The target is general stress protein CsbD from Microvirga.

Target sequence: MPQIQDDHIFAGRNMREVQAKWDRLSMSDLAQIKTKAALIARVQEQYGLDREVAAQDVEIWNSDRHF

Starting antibody Fv, with VH and VL each numbered sequentially: VH: EVQLVESGGGLVQPGGSLRLSCAASGFTLSKSWMNWVRQAPGKGLEWVGEIENKANGYTTHYAESVKGRFTISRDDSKNSLYLQMNSLKTEDTAVYYCARLLQSYYGSGLIRVGFDPWGQGTTVTVSS VL: DIVMTQTPLSLSVTPGQPASISCKSSQSLLNSYGLSLLNWVLQKPGQSPQRLIYEASRRYSGVPDRFSGSGSGTDFTLKISRVEAEDVGVYYCMQTLSLYTFGQGTKLEIK

Folding the sequences together gives this model.
């Protein structure tokens, strides 16, 4: 069974908060997300948002929370 | 660069009308909820009204002080927002700003975060 | 309508000293997700308003860390740990729970 590295943007400390914010993202989705750009794409897809709107939401949420 | 530029301010007599414009650049206006905020000389900020995007049916909201006299509209094909002001009163004298709502989504709901950007403002003076 | 009340309305501070501004709402600003929907906005002399704080305590990107917001529900505070000359202007709180309401503003000056 491969070792899962603690190097993705959610490093365990933000993952529950991220899912509480974006509850349409599954825990499997969150485990696969390695970058902010990937988070934006998943938010866009799951919420049916224009990329610009999804990016705005992620950028604002991250501005003080720092993944 | 995300930018808003207001225009159309000027001097008008009480009872008169003006139409303000707000030109958006660097973002897609059609996806954004947009607002007008005003500031009377030497006074604080006062929210005037809001228009939602097309997906939400262009719903508008107004401060009680302007309801029935002011109308917000938009032309998304021109990336432009408008404020039609009728039956103007001296207390409508102010700098008028347009502002973009920062929208956040929690579960199925939209949350109003705050305003960014703000335009530079356009001055409306209502005087005899 | 939600009424927002700021105190003080004017504040004069020696450079390098802290400043504190209070904002009180007539109703709780807490939403169903546990967020207090309170903004702080700065208007520097001769400029348009600019964003500082959202959700009572969260800094927008690019806002210096000497600015901090606190409070929940009805009572909120903006603190500047060490006031600088560039911090002069009028500070407004604004609620976004039910449309929008601004406080009266607090003018910050350097003495």
């Amino acid at each position: 069974m491969p070792q899962i590295q603690d190097d993705h943007i959610f490093a365990g400390r933000n993952m529950r908060e991220v899912q509480a914010k974006w509850d349409r993202l599954s825990m499997s989705d969150l485990a696969q997300i390695k970058t902010k750009a990937a988070l934006i794409a998943r938010v866009q897809e799951q919420y049916g948002l224009d990329r610009e709107v999804a990016a705005q939401d992620v950028e604002i949420w991250n501005s003080d929370r720092h993944f | 660069e995300v930018q808003l530029v207001e225009s159309g301010g000027g001097l008008v007599q009480p009872g008169g009308s003006l139409r303000l414009s707000c030109a958006a650049s660097g973002f897609t206006l059609s996806k954004s909820w947009m607002n007008w905020v005003r500031q009377a000389p030497g006074k604080g900020l006062e929210w005037v009204g809001e228009i939602e995007n097309k997906a939400n049916g262009y719903t508008t909201h107004y401060a009680e002080s302007v309801k029935g006299r002011f109308t917000i509209s938009r032309d998304d094909s021109k990336n432009s927002l408008y404020l039609q002001m009728n039956s103007l009163k001296t207390e409508d004298t102010a700098v008028y700003y347009c502002a973009r709502l920062l929208q956040s989504y929690y579960g199925s709901g939209l949350i109003r975060v705050g305003f960014d950007p703000w335009g530079q403002g356009t001055t409306v003076t209502v005087s005899s | 309508d939600i009424v927002m009340t700021q105190t003080p309305l004017s504040l004069s501070v020696t450079p390098g000293q802290p400043a504190s501004i209070s904002c009180k709402s007539s109703q709780s600003l807490l939403n169903s997700y546990g967020l207090s929907l309170l903004n702080w906005v700065l208007q520097k002399p001769g400029q348009s308003p600019q964003r500082l704080i959202y959700e009572a305590s969260r800094r927008y990107s690019g806002v210096p860390d000497r600015f901090s917001g606190s409070g929940s529900g009805t009572d909120f505070t903006l603190k500047i740990s060490r006031v600088e000359a560039e911090d002069v202007g009028v500070y407004y709180c604004m609620q976004t729970l039910s449309l929008y309401t601004f406080g009266q503003g607090t003018k910050l000056e350097i003495k």

The structures and binding effects described here, however plausible, are computed predictions rather than measurements.

In step 1, variant VL R59->H is predicted to behave as a binder about equivalent to the starting design, which remains the baseline. Either residue hydrogen bonds through its backbone to target S63 and D64. Histidine trades arginine's salt bridge with D64 for a hydrogen bond, and the salt bridge from VL E55 to target R65 also disappears. The retained backbone bonds may be why the change is tolerated.

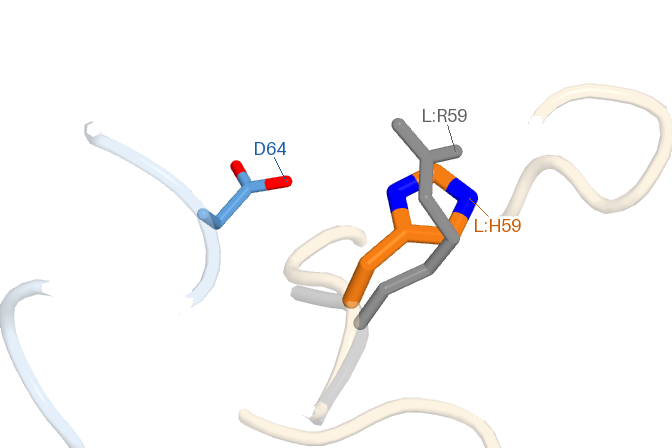
VL R59->H beside target D64, with the old side chain in gray, the new one in orange and the target in blue. These views use one predicted model apiece and draw its polar contacts as dashes; the text counts only contacts that most of the models share.

In step 2, the VL S57->N variant seems, in the model, to bind about as strongly as the baseline. Serine and asparagine both only graze target D64, so there is probably little to gain or lose. Serine stays.

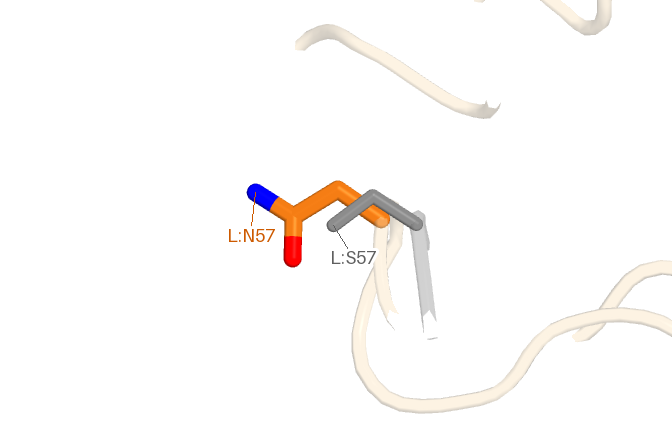
VL S57->N, with no target residue near enough to be drawn.

Step 3 makes VL R58->N, and the predicted result is worse binding. Arginine lies against target D64 and R65, forming a salt bridge with the aspartate despite the like charge of R65 nearby. The variant cannot be placed reliably, so its contacts are unknown, but a short, neutral amide presumably lacks the reach and charge that suit this loop. Arginine stays.

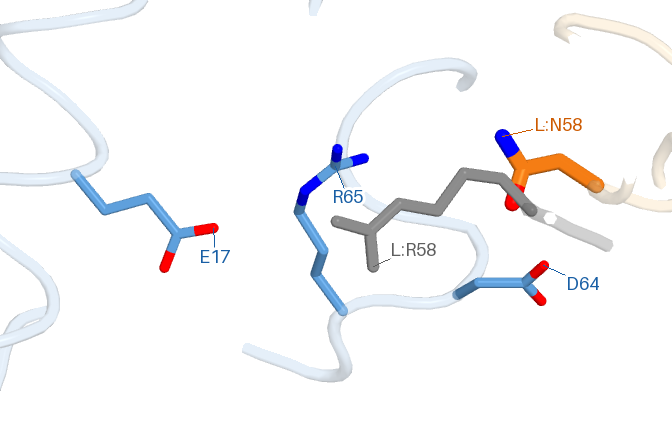
VL R58->N with target E17, D64 and R65.

The thing to know about step 4, VH L102->I, is that it is expected to weaken the interaction. Leucine rests against Q56 and I60 on a target helix, whereas the isoleucine variant has no dependable binding geometry. Since the two residues match in size and are both hydrophobic, the position of the branch probably matters. The baseline keeps leucine.

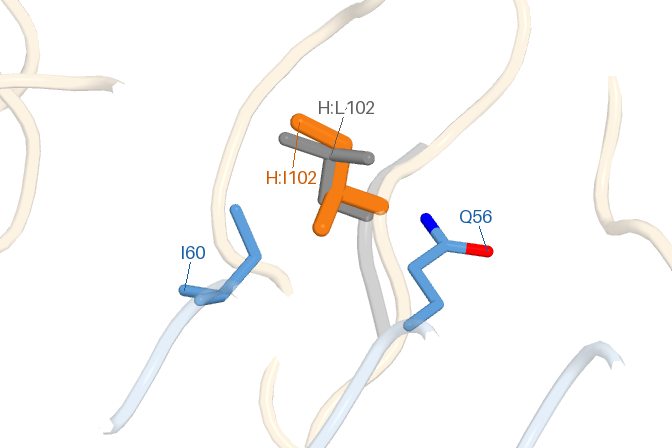
VH L102->I with target Q56 and I60.

In step 5, the variant combining VH L102->Y and VH Y105->H behaves in the model as a compromised binder and is set aside. In the baseline, VH L102 covers target Q56 and I60, while VH Y105 leans on target L49 and V53 and bonds through its backbone to K21 and D57. The variant's placement is uncertain, and this step cannot divide the loss between the substitutions.

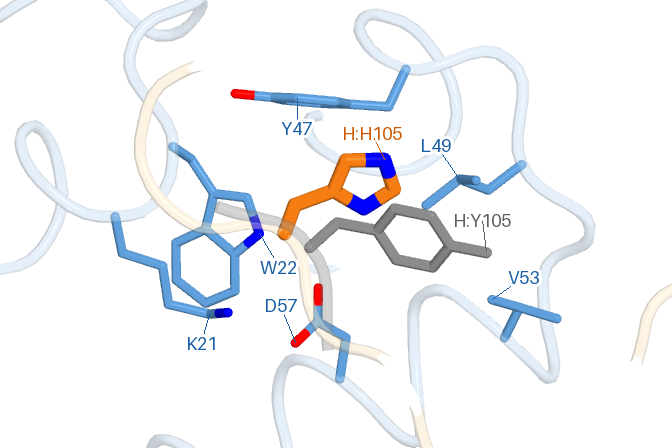
VH Y105->H with target K21, W22, Y47, L49, V53 and D57.

Step 6 pairs VH A55->K with VH G107->H, and the prediction suggests that this variant binds more strongly than the baseline. Alanine has no lasting target contact, while lysine reaches the backbone of target G48 with a hydrogen bond. Glycine only brushes target K21, D23, R24 and Y47, while histidine settles against D23 and bonds through its backbone to R24. Longer side chains appear to bring these target loops within reach, though neither substitution can be credited alone. Both enter the baseline.

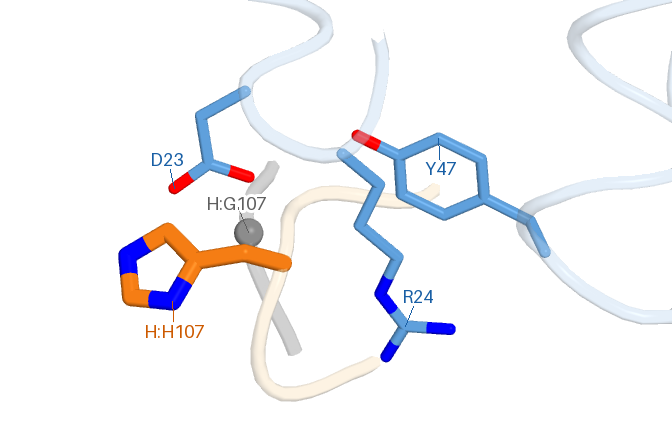
VH G107->H with target D23, R24 and Y47.

For step 7, VH S104->Y, the computed result is far worse binding. Serine hydrogen bonds to target K21 and D57. Tyrosine also has a hydroxyl, but holds it at the far end of a bulky ring that probably cannot fit the same space. No trustworthy arrangement of the complex emerges, and serine stays.

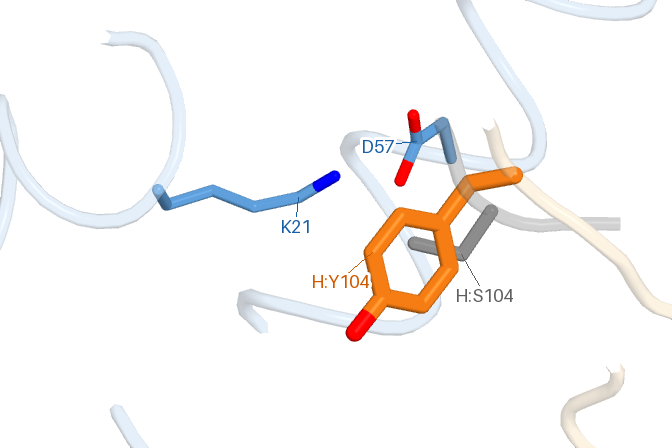
VH S104->Y laid onto the baseline's pose, with target K21 and D57.

The main point about step 8, VL Y60->Q, is that it greatly weakens the predicted interaction. Tyrosine makes only glancing contact with target S63, and the glutamine variant cannot be positioned with confidence. The contacts do not explain so large a loss. The ring might support the surrounding binder loop, and it is retained.

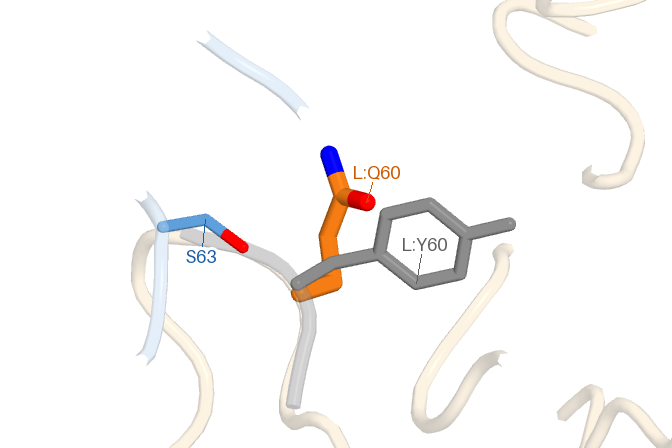
VL Y60->Q with target S63.

In step 9, variant VH S104->R is modelled as a severely compromised binder and is dropped. It gives no reliable complex to compare with serine's bonds to target K21 and D57. Arginine could in principle pair with D57, but it also brings positive charge near K21. Since neutral tyrosine fares badly too, excess size is the simplest shared explanation.

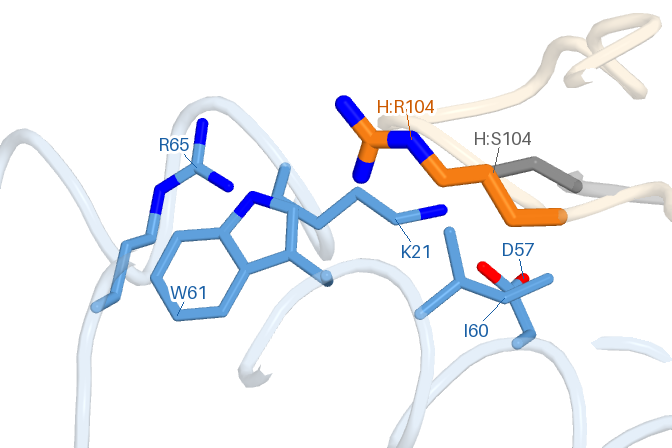
VH S104->R laid onto the baseline's pose, with target K21, D57, I60, W61 and R65.

Step 10 combines VH L102->N and VL Y54->I, and the variant appears in the prediction to bind far less strongly than the baseline. VL Y54, a framework residue, lies against target I60 and hydrogen bonds to its backbone and to S63. VH L102 meets the same isoleucine, along with target Q56. The new contacts are unresolved, but asparagine offers less nonpolar surface than leucine, and isoleucine lacks tyrosine's hydroxyl. Either or both could be responsible, and neither is kept.

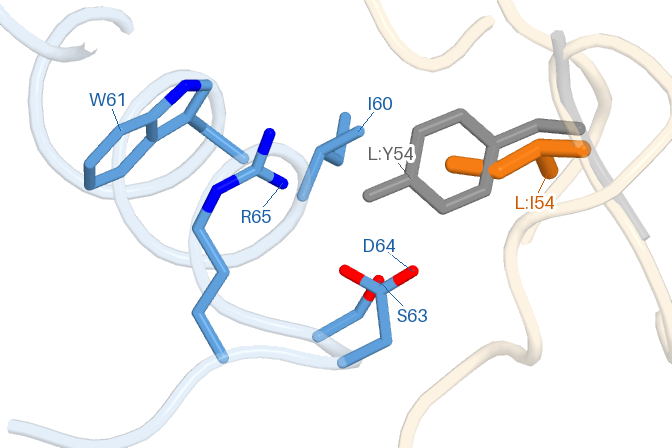
VL Y54->I with target I60, W61, S63, D64 and R65.

With VH Y105->N in step 11, the expected result is worse binding. The backbone bonds to target K21 and D57 survive, as does contact with L49. However, asparagine no longer reaches target V53, and VH H107 stops resting against target D23. The tyrosine ring, which stays, thus seems to supply useful hydrophobic coverage beyond what its backbone contributes.

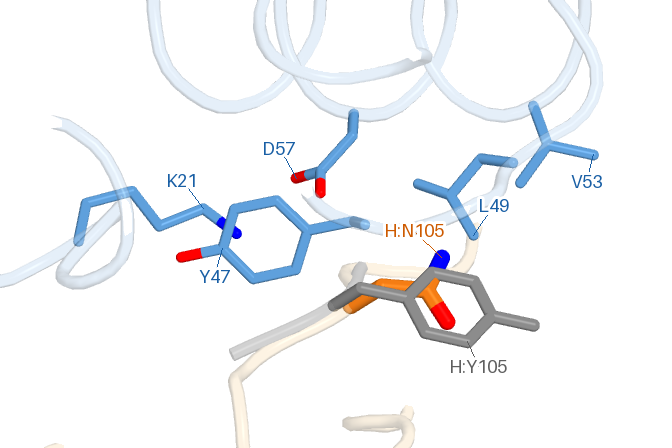
VH Y105->N with target K21, Y47, L49, V53 and D57.

What matters about step 12, VH L102->Y alone, is that it weakens the modelled interaction. Tyrosine still lies against target Q56 and I60, and both VH V113 and VL Y60 gain contact with that isoleucine, so the contacts do not account for the decline. Together with step 4, this suggests a preference for leucine's particular shape. The baseline is unchanged.

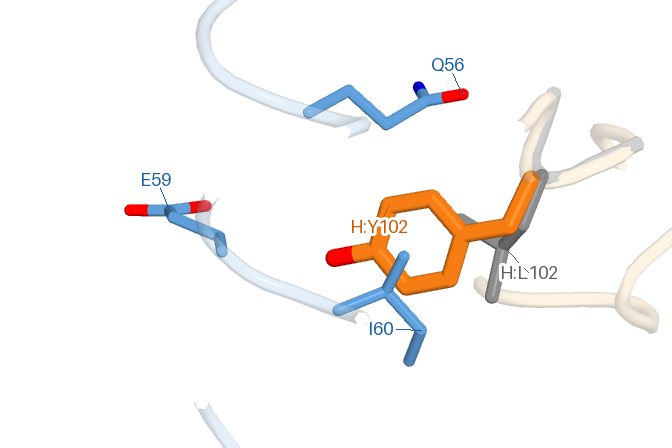
VH L102->Y with target Q56, E59 and I60.

In step 13, variant VH K31->N is predicted to behave as an improved binder and becomes the baseline. Lysine sits against target D50 and V53 and forms a salt bridge with D50. Asparagine preserves the packing and replaces the bridge with hydrogen bonds to target D50 and E52. A compact amide that engages both carboxylates may suit this acidic patch better than a long, flexible cation.

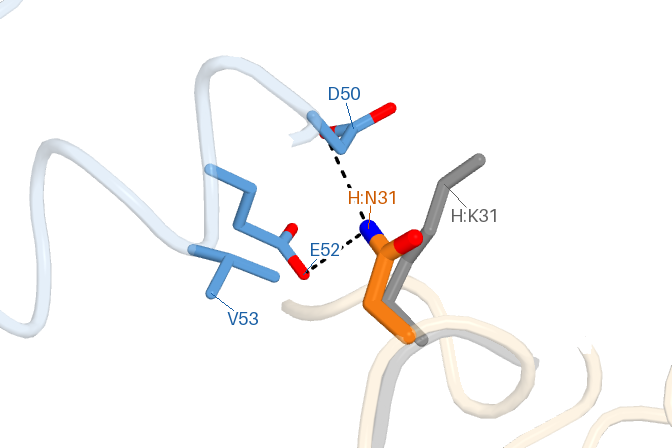
VH K31->N with target D50, E52 and V53.

In step 14, the VH S32->Y variant seems, as computed, to bind more strongly than the baseline. Serine has no persistent contact, whereas tyrosine lies along target E52 and Q56 and hydrogen bonds to E52. Elsewhere, VH T28 gives up its side-chain bond to target E52, and VL R59 gains a backbone bond to target D64. The ring probably helps by covering helix surface beyond serine's reach, and it is carried forward.

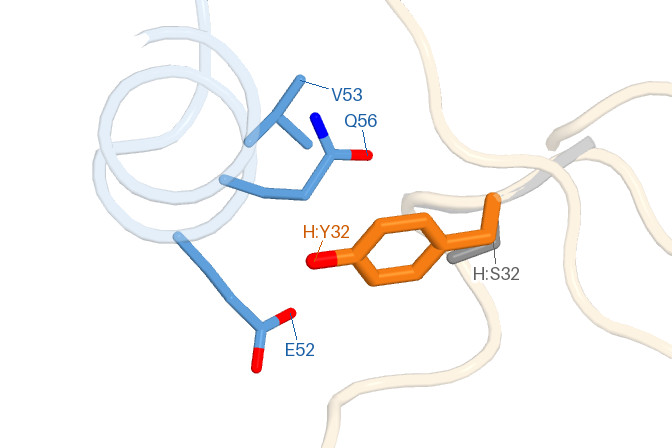
VH S32->Y with target E52, V53 and Q56.

Step 15 joins VH Y32->H with VH Q103->Y, and the predicted result is far worse binding. Histidine keeps the contacts with target E52 but loses Q56, while the new tyrosine touches target V53 in place of glutamine's backbone bond to Q56. Nearby, VH Y105 shifts from target V53 to Y47, and VH H107 exchanges its hydrogen bonds to target D23 and R24 for bonds to the A20 backbone. This suggests a displaced CDR-H3 loop, though the substitutions' effects cannot be separated. Neither is adopted.

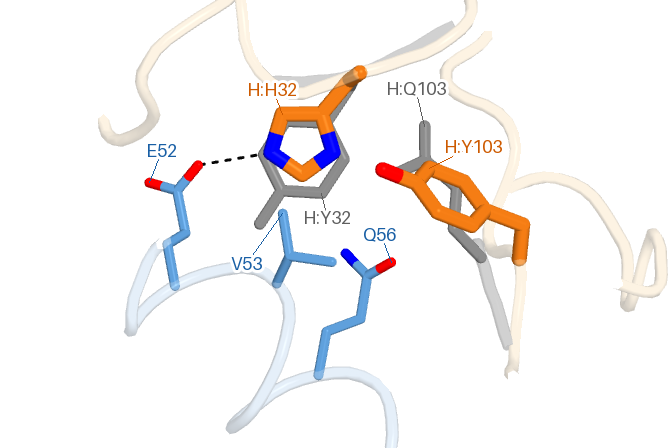
VH Y32->H and VH Q103->Y with target E52, V53 and Q56.

The best design in the series is the baseline from step 14, which is predicted to bind far better than the start and has a confidently modelled interface. It carries VH K31->N, S32->Y, A55->K and G107->H, with VL unchanged.

Final sequence: VH: EVQLVESGGGLVQPGGSLRLSCAASGFTLSNYWMNWVRQAPGKGLEWVGEIENKKNGYTTHYAESVKGRFTISRDDSKNSLYLQMNSLKTEDTAVYYCARLLQSYYHSGLIRVGFDPWGQGTTVTVSS VL: DIVMTQTPLSLSVTPGQPASISCKSSQSLLNSYGLSLLNWVLQKPGQSPQRLIYEASRRYSGVPDRFSGSGSGTDFTLKISRVEAEDVGVYYCMQTLSLYTFGQGTKLEIK

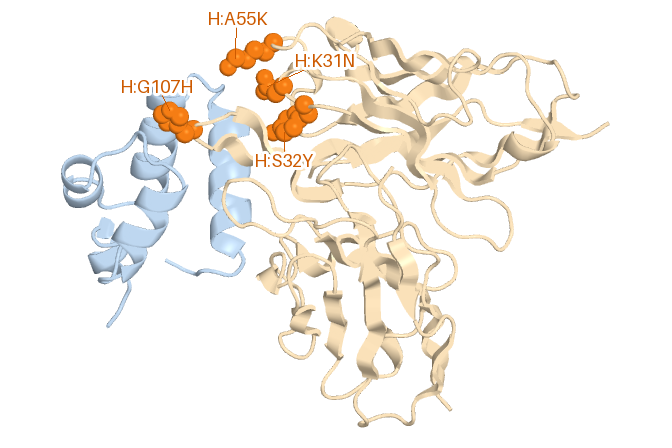
The whole final complex, with the target in pale blue, the binder in pale orange and the side chains that differ from the start as orange spheres.

Against this target, the predictions favor a closely fitted CDR-H3 along the helix bearing V53, Q56, D57 and I60. That means leucine at VH 102, a preserved backbone bond from VH Q103, a small hydrogen-bonding serine at VH 104 and tyrosine's broad ring at VH 105. Around this core, they favor an amide at VH 31 for target D50 and E52, and tyrosine at VH 32 for target E52 and Q56. VH K55 and H107, supported only as a pair, extend the interface to the target loops at G48, D23 and R24.

In VL, the predictions favor keeping tyrosines at 54 and 60, near target I60 and S63, and a long, positive side chain at 58 for target D64. VL 57 tolerates asparagine and VL 59 tolerates histidine, without apparent gain. The changes to avoid are bulk at VH 104, reshaping VH L102, shortening VL R58, replacing the rings of VH Y105 or VL Y60 with amides, and combinations that give up contact with target Q56.